Client: The target is NADH-quinone oxidoreductase subunit 2: MSTGDRILTDEMIAEIKEFFPRYPSRQAVTLPALHIVNEKLRHVPLQAVVEIAQLLDLAPAEVQDTLSFYGMFPQDKPHGRTRAWVCRSISCALRGGDELLEHMCDEAGIEPGQTTPDGSLTLEFAECLGACEHAPCILANEELHKSVTKEEATKLLGTFK

The starting minibinder is: GHHHHISNLARLYLSRHMQIVEEALKGRNPELYERLMELGREIARHGSEDAFEEAMELYEKHGMQLYVRHLYIIFHHDQ

Modelled complex:
């Protein structure tokens, strides 16, 4: 019987270990490990940081440093079931991302970085995602939506559950 | 040089990586900063292996081992 306090499941551990032969060190596996936990739990509690560190033979501070470096792994409350990043300020002179994010926040009733009360959506912005000819873009989880108007954004918001 | 596949999730991590490069270098080493940002955009757009290799070499030359580690992870995320 597994302990009731463990965060990392056998499946997560197996997925993390698949990265071991692909990278030059255990420290390099830290980001994939954080990603795997966040995919399942939509946040990375402190206990998961400790367990990842044990698995990778690192100090917990080393794992926490990587987590903080990216600043996109919540540790207290899960992010929304959809995370939508609105691409702003594209170096190719397109500037619609901030306005689009503001529109979406107004429609969803939240501020940037917040999660809707029903847990369906977290809205954020991202820097250039390499699709500047298609700006403004929205990355909803792993799905890129290109050339999004305010009207299309409102429709898209209605699909997030 | 060939182009790697770069997923949208890897592009998001790269976006964060490049924000951190800007904070670290723009006011301190603007020429290195500008080159790394140019390389980062090429990686984000096309998965350019040549751009990745040059960025890795620049990071190594300047003792930026944390950045070497993270860019490697990002570039190979989908492989």
């Amino acid at each position: 019987m597994s302990t009731g306090d463990r965060i990392l499941t056998d499946e997560m551990i197996a997925e993390i270990k698949e990265f071991f032969p692909r990278y030059p060190s255990r420290q390099a596996v830290t980001l994939p490990a954080l990603h795997i936990v966040n995919e399942k739990l939509r946040h990375v509690p402190l206990q998961a940081v400790v367990e990842i560190a044990q698995l990778l033979d690192l100090a917990p501070a080393e794992v926490q440093d990587t987590l903080s470096f990216y600043g996109m792994f919540p540790q207290d409350k899960p992010h929304g079931r959809t995370r939508a990043w609105v691409c702003r300020s594209i170096s190719c002179a397109l500037r619609g991302g901030d306005e689009l994010l503001e529109h979406m926040c107004d429609e969803a009733g939240i501020e940037p970085g917040q999660t809707t009360p029903d847990g369906s959506l977290t809205l954020e912005f991202a820097e250039c995602l390499g699709a500047c000819e298609h700006a403004p873009c929205i990355l909803a989880n792993e799905e890129l939506h290109k050339s999004v108007t305010k009207e299309e954004a409102t429709k898209l918001l209605g699909t997030f559950k | 040089g060939h182009h790697h596949h770069i997923s949208n999730l890897a592009r998001l991590y790269l976006s964060r990586h490049m924000q951190i490069v800007e904070e670290a270098l723009k006011g301190r080493n603007p020429e290195l900063y500008e080159r790394l940002m140019e390389l980062g955009r090429e990686i984000a757009r096309h998965g350019s292996e040549d751009a990745f290799e040059e960025a890795m070499e620049l990071y190594e030359k300047h003792g930026m081992q944390l950045y070497v580690r993270h860019l490697y992870i990002i570039f190979h995320h989908d492989q």

Where do they meet?

Consultant: Mainly along binder helices 1 and 4. Helix 1 lies across target H35, M72, W85 and the loop around E127, while helix 4 covers target Y23, A28, L31, F69 and Y70. All structures and outcomes here are computed, with no measured affinities behind them. Each step is compared with the incumbent, the best design so far.

Client: In helix 1, binder R11 rests on target L129, while binder Y13 touches target L31 and M72 and hydrogen-bonds to H35. Would R11F+Y13H strengthen the grip?

Consultant: No, the predicted grip is far weaker, and no reliable bound structure emerges. Histidine may be too short to replace tyrosine, but either edit could be responsible.

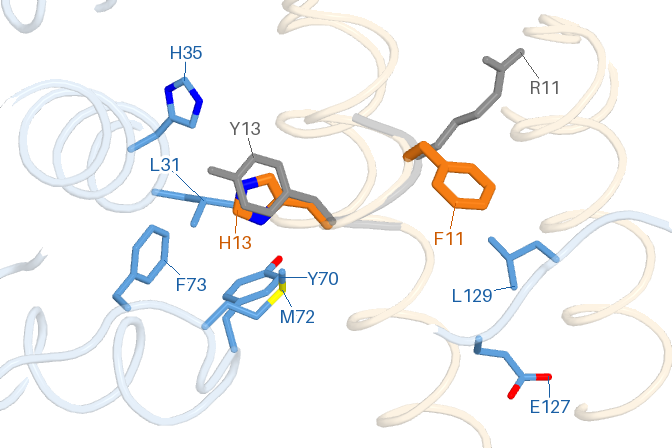
R11F+Y13H near target H35, M72 and L129, with old side chains gray, new ones orange and target residues blue. The close-ups each come from a single predicted structure, whose polar contacts are dashed; some don't hold up in repeat predictions, and the text doesn't count them.

Client: Binder Y72 in helix 4 leans on target P24, and binder Q79 at the tail grazes target R22. Should we expect Y72V+Q79Y to improve things?

Consultant: No, expect no meaningful change, so the incumbent stays. Valine only brushes target P24, and the new tyrosine hardly reaches R22. Binder Y13 and I74 pick up contact with target Y70, without evident benefit.

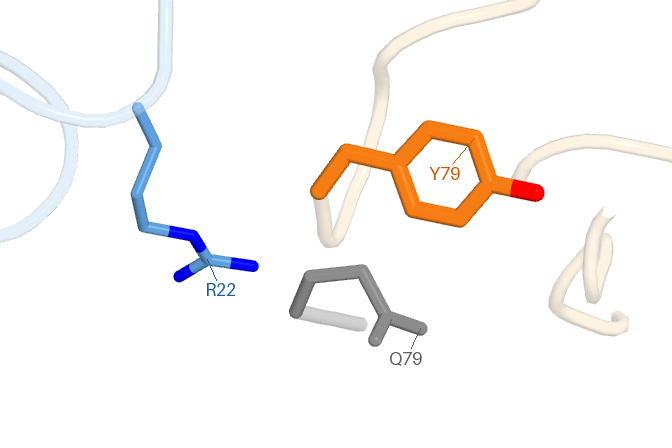
Q79Y beside target R22.

Client: Binder L9 touches target H35, and binder S15 hydrogen-bonds to the backbone of target E127. Is L9Y+S15Y a good idea or a bad one?

Consultant: A bad one; predicted binding drops. The binder's placement becomes uncertain, so contacts cannot explain why. One or both rings may crowd helix 1 against the target.

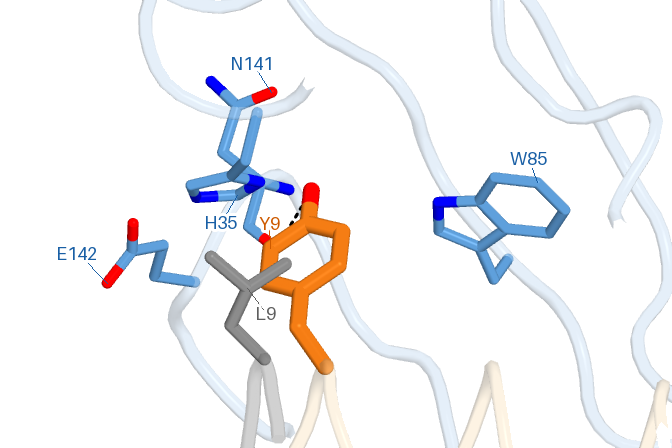
L9Y near target H35, W85 and E142.

Client: Binder R16 lies against target Y70 and M72, while binder R41 in helix 2 has no lasting contact. Does R16P+R41L hold on any differently?

Consultant: Yes, it is predicted to lose much of its hold, with no dependable pose. Proline lacks the backbone hydrogen a helix needs and probably disrupts helix 1, though its effect is not isolated.

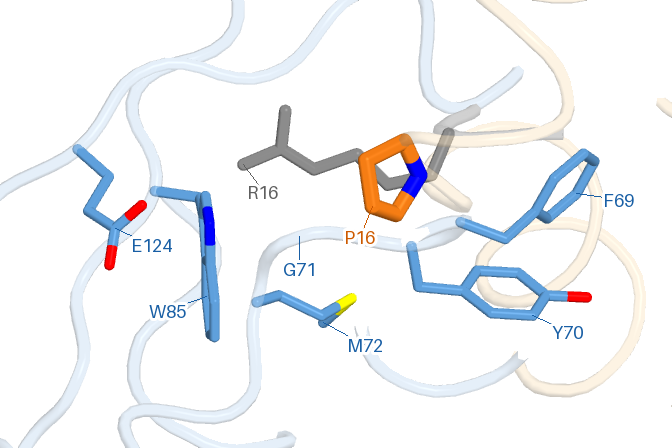
R16P laid onto the earlier design's pose, near target Y70, M72 and W85.

Client: Would R11P+R41M tighten the grip? It replaces the binder arginine on target L129, along with that same helix 2 arginine.

Consultant: No, the computed grip weakens sharply, and again the complex is unresolved. A proline inside helix 1 is once more the likelier culprit.

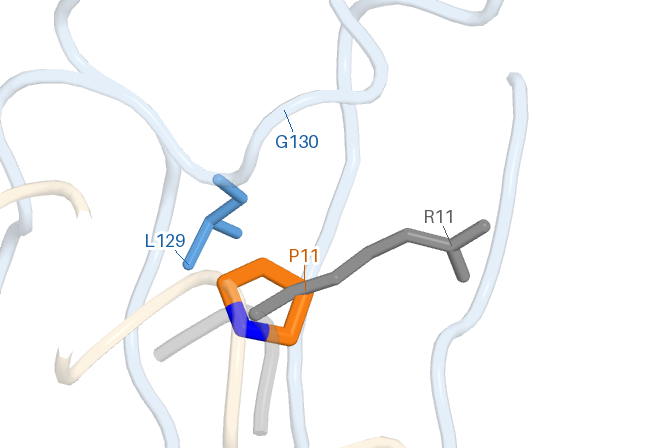
R11P beside target L129 and G130.

Client: In helix 4, binder R69 hydrogen-bonds to target Q27, and binder I73 touches target Y23, A28 and L31. Should we expect improvement from R69D+I73F?

Consultant: Yes, a large improvement is expected, and this becomes the incumbent. Binder D69 sits on target A28, while binder F73 reaches target F19, Y23, L31, P32 and H35. Binder H17 gains a hydrogen bond to target Y70, although binder L66 leaves target F69. The ring plausibly fills a mostly nonpolar pocket better than isoleucine, but the two edits share the result.

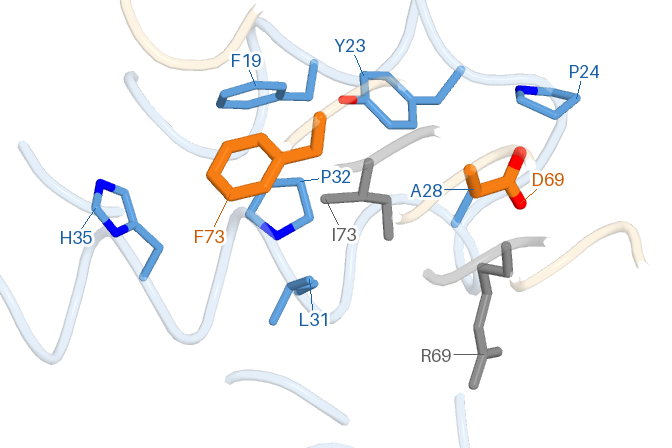
R69D+I73F among target F19, Y23, A28, L31, P32 and H35.

Client: Binder R16 now rests on target Y70 and hydrogen-bonds to its backbone. R16F: good or bad for binding?

Consultant: Good; predicted affinity rises, and the edit is carried forward. Phenylalanine gives up the hydrogen bond but contacts target Y70, G71, M72 and W85. As a lone edit it earns the credit, probably because a nonpolar ring suits those methionine and aromatic neighbors better than a flexible, charged chain.

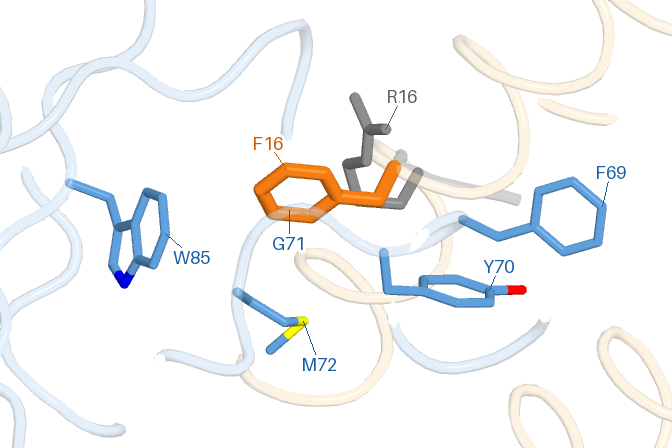
R16F against target Y70, G71, M72 and W85.

Client: One helical turn away, binder L12 nestles against target M72, W85 and L129. Does L12I change the hold?

Consultant: Yes, the modelled hold loosens. Isoleucine keeps target M72 and W85 but trades L129 for L139. The two side chains are the same size, so shape likely matters: branching next to the backbone may fit this spot, or the helix, less well.

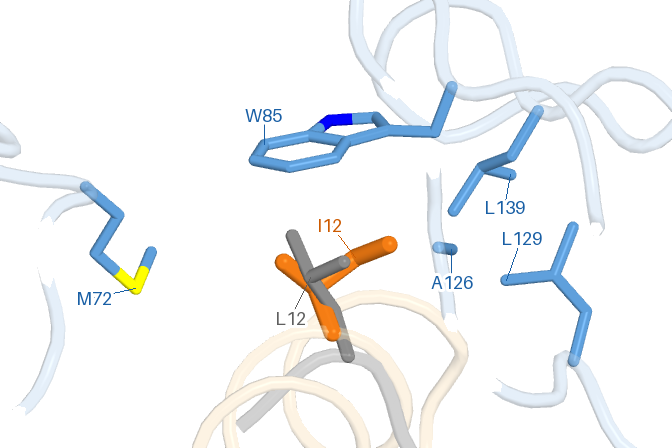
L12I among target M72, W85, L129 and L139.

Client: Binder F16 touches target Y70, G71, M72 and W85, and binder H17 hydrogen-bonds to target Y70. Would F16Y+H17Q strengthen binding?

Consultant: No, predicted binding is far weaker. Tyrosine forms hydrogen bonds to target W85 and E124, but glutamine scarcely reaches target Y70. Burying a hydroxyl may cost more than those bonds repay, or the histidine's bond may be missed.

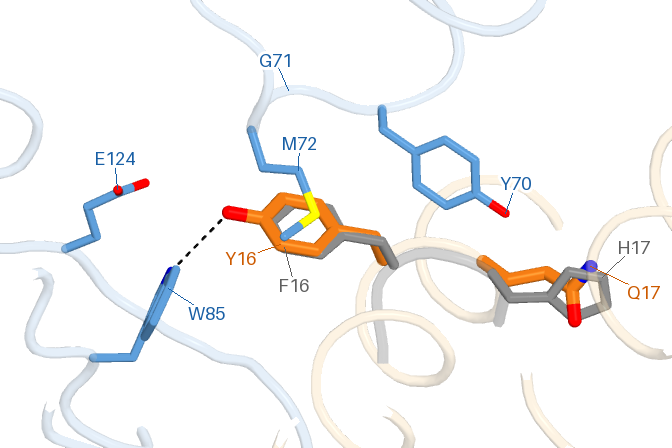
F16Y+H17Q near target Y70, W85 and E124.

Client: Binder H70 in helix 4 touches target L31, T66 and F69 and hydrogen-bonds to target Y70. Should H70F improve the binder?

Consultant: No, expect much the same, and the incumbent stands. The ring meets target L31, Y70 and M72, while the backbone of binder L66 now hydrogen-bonds to target Y70. Binder L12 and Y13 lose some packing, so gains and losses may cancel.

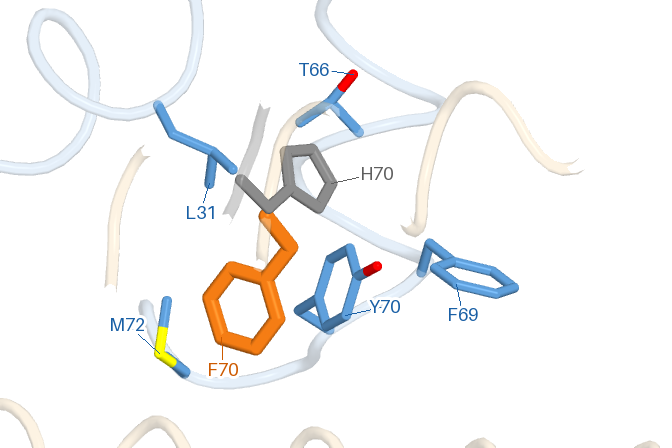
H70F among target L31, T66, F69, Y70 and M72.

Client: Binder N8 touches target L139 and hydrogen-bonds to the E142 backbone. Binder F73 occupies the pocket by target F19 and P32. Is N8P+F73M a good idea?

Consultant: No, predicted binding drops steeply. Proline loses the hydrogen bond and touches target L144 instead, while methionine reaches only target A28 and L31. Both helices seem to lose an anchor, and the costs cannot be separated.

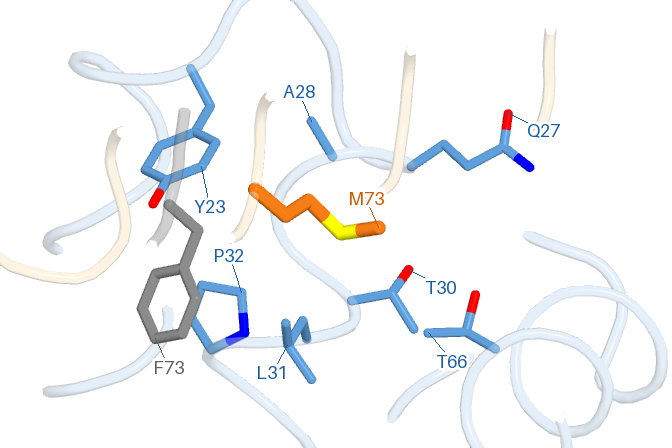
F73M near target Y23, A28, L31 and P32.

Client: Binder Y13 now contacts target L31, Y70, M72 and F73, and still hydrogen-bonds to H35. Binder Q19 lies on target E127. Does Y13W+Q19Y hold on differently?

Consultant: Yes, the computed hold is far poorer. Tryptophan keeps only target H35 and M72, without the hydrogen bond, and binder Y19 finds no stable partner. The larger ring may not fit where tyrosine does, though losing target E127 could contribute.

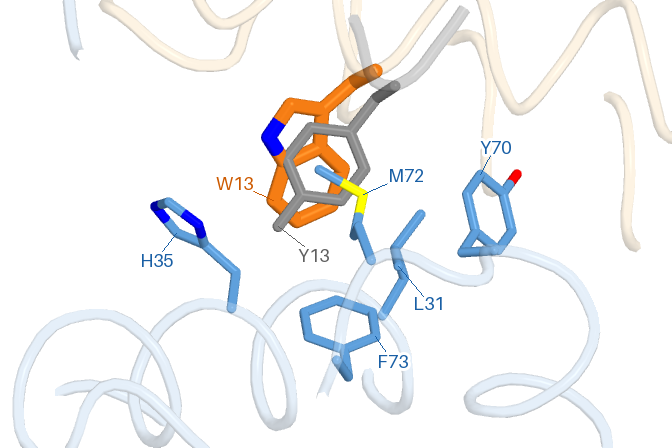
Y13W among target L31, H35, Y70, M72 and F73.

Client: Binder E60 in helix 3 makes no consistent contact. Would E60R strengthen the grip?

Consultant: No, predicted binding stays roughly where it is, and the edit is not kept. Arginine does not engage the target either, which likely explains why reversing the charge matters little.

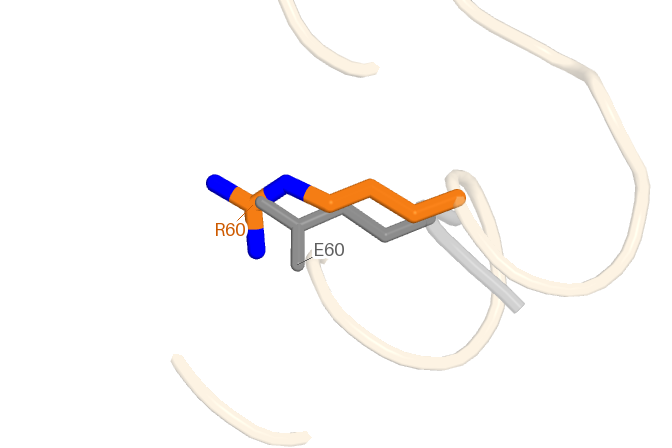
E60R, with no target residue close enough to draw.

Client: Binder L9 now only skims target H35, E39 and E142, and binder R45 in helix 2 grazes target G130. Should we expect a gain from L9I+R45N?

Consultant: No, expect no real change. Isoleucine settles against target E142, and asparagine just brushes G130. Both positions appear peripheral, and the incumbent remains.

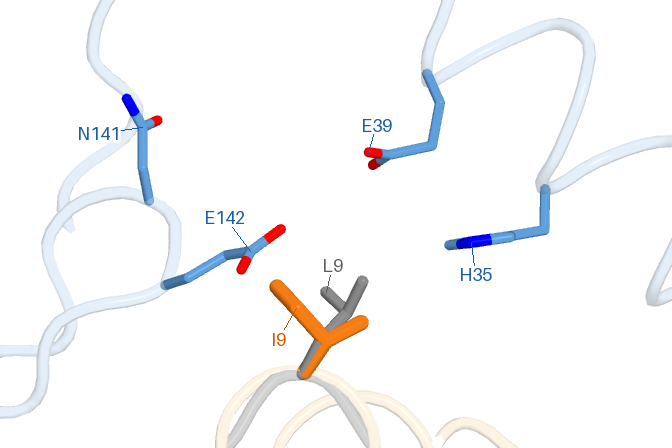
L9I near target H35, E39 and E142.

Client: Q19A+F73V shrinks the binder side chains on target E127 and in the pocket by target F19. Good idea or bad?

Consultant: Bad; predicted binding falls a long way. Alanine loses target E127, and valine touches target Y23, A28 and L31 but misses F19, P32 and H35. Binder H17 also loses its hydrogen bond. An underfilled pocket would fit the isoleucine and methionine results too, although each comparison involves a second edit.

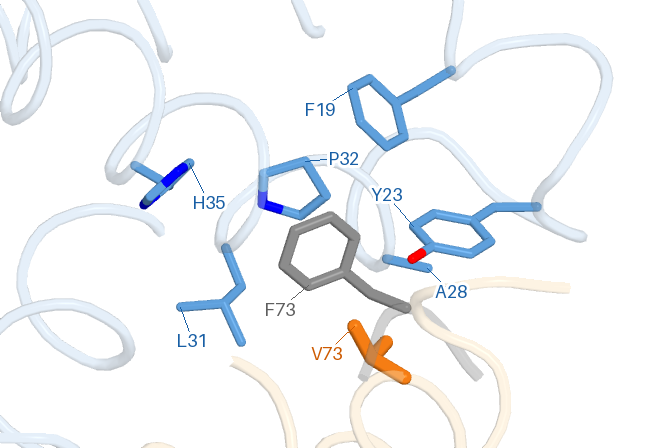
F73V among target F19, Y23, A28, L31, P32 and H35.

Client: Binder S15 hydrogen-bonds to the backbone of target E127, and binder D69 sits on target A28. Does S15I+D69W alter the hold?

Consultant: Not really; the prediction is about the same, so neither is kept. Isoleucine lies along target E127, C128 and L129, and tryptophan covers target P24, Q27 and A28. That packing may be offset by losing the serine's hydrogen bond and binder L12's contact with target L129.

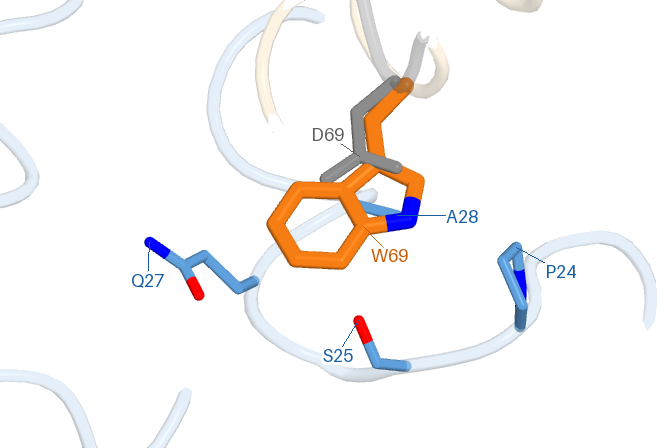
D69W beside target P24, S25, Q27 and A28.

Client: Binder D69 still sits on target A28, and binder Y72 now leans on target Y23. Would D69Y+Y72L strengthen the grip?

Consultant: Yes, predicted binding strengthens, making this the incumbent. Binder Y69 covers target P24, Q27 and A28 and hydrogen-bonds to S25, while binder L72 keeps target Y23. Tryptophan makes the same packing contacts without that bond, so the bond may matter, but the leucine could also contribute.

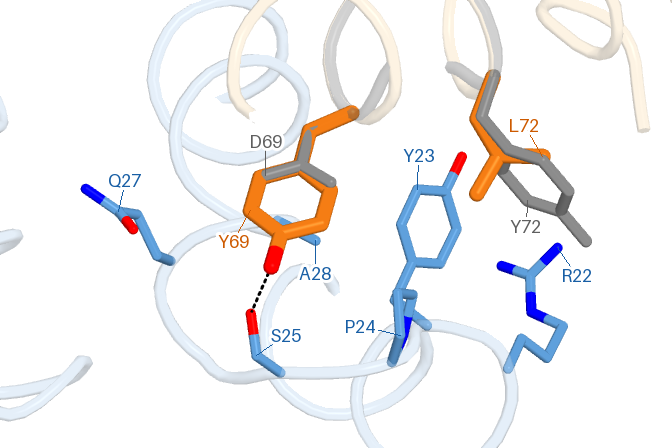
D69Y+Y72L beside target Y23, P24, S25, Q27 and A28.

Client: Which design comes out best overall?

Consultant: The one carrying R16F+R69Y+Y72L+I73F, which has a confidently modelled interface and is predicted to bind far better than the start: GHHHHISNLARLYLSFHMQIVEEALKGRNPELYERLMELGREIARHGSEDAFEEAMELYEKHGMQLYVYHLLFIFHHDQ

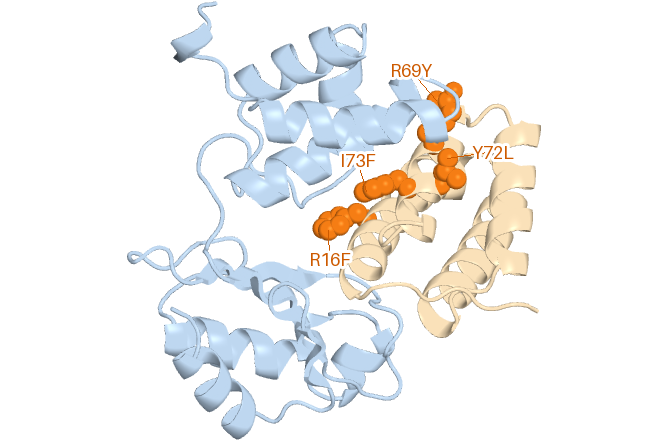
The whole final complex, with the target pale blue, the binder pale orange and side chains that differ from the start as orange spheres.

Client: What does this target want from a binder?

Consultant: The predictions favor well-fitted rings on both contacting helices. On helix 1, they favor phenylalanine at 16 and leucine at 12 against target M72 and W85, each supported by a single edit. On helix 4, paired edits point to phenylalanine at 73 reaching target F19 and P32, and tyrosine at 69 bonding to target S25, alongside leucine at 72.

Around these, the favored design keeps hydrogen bonds from binder Y13 to target H35, binder H17 to target Y70, and binder N8 to the backbone of target E142. Binder positions 45, 60 and 79 look tolerant, and 70 accepts histidine or phenylalanine.

The predictions disfavor variants with proline in helix 1, nonaromatic side chains at binder 73, histidine or tryptophan at 13, or tyrosines at both 9 and 15. They also disfavor F16Y+H17Q despite its new hydrogen bonds, which suggests that an added contact helps only when it preserves the surrounding fit.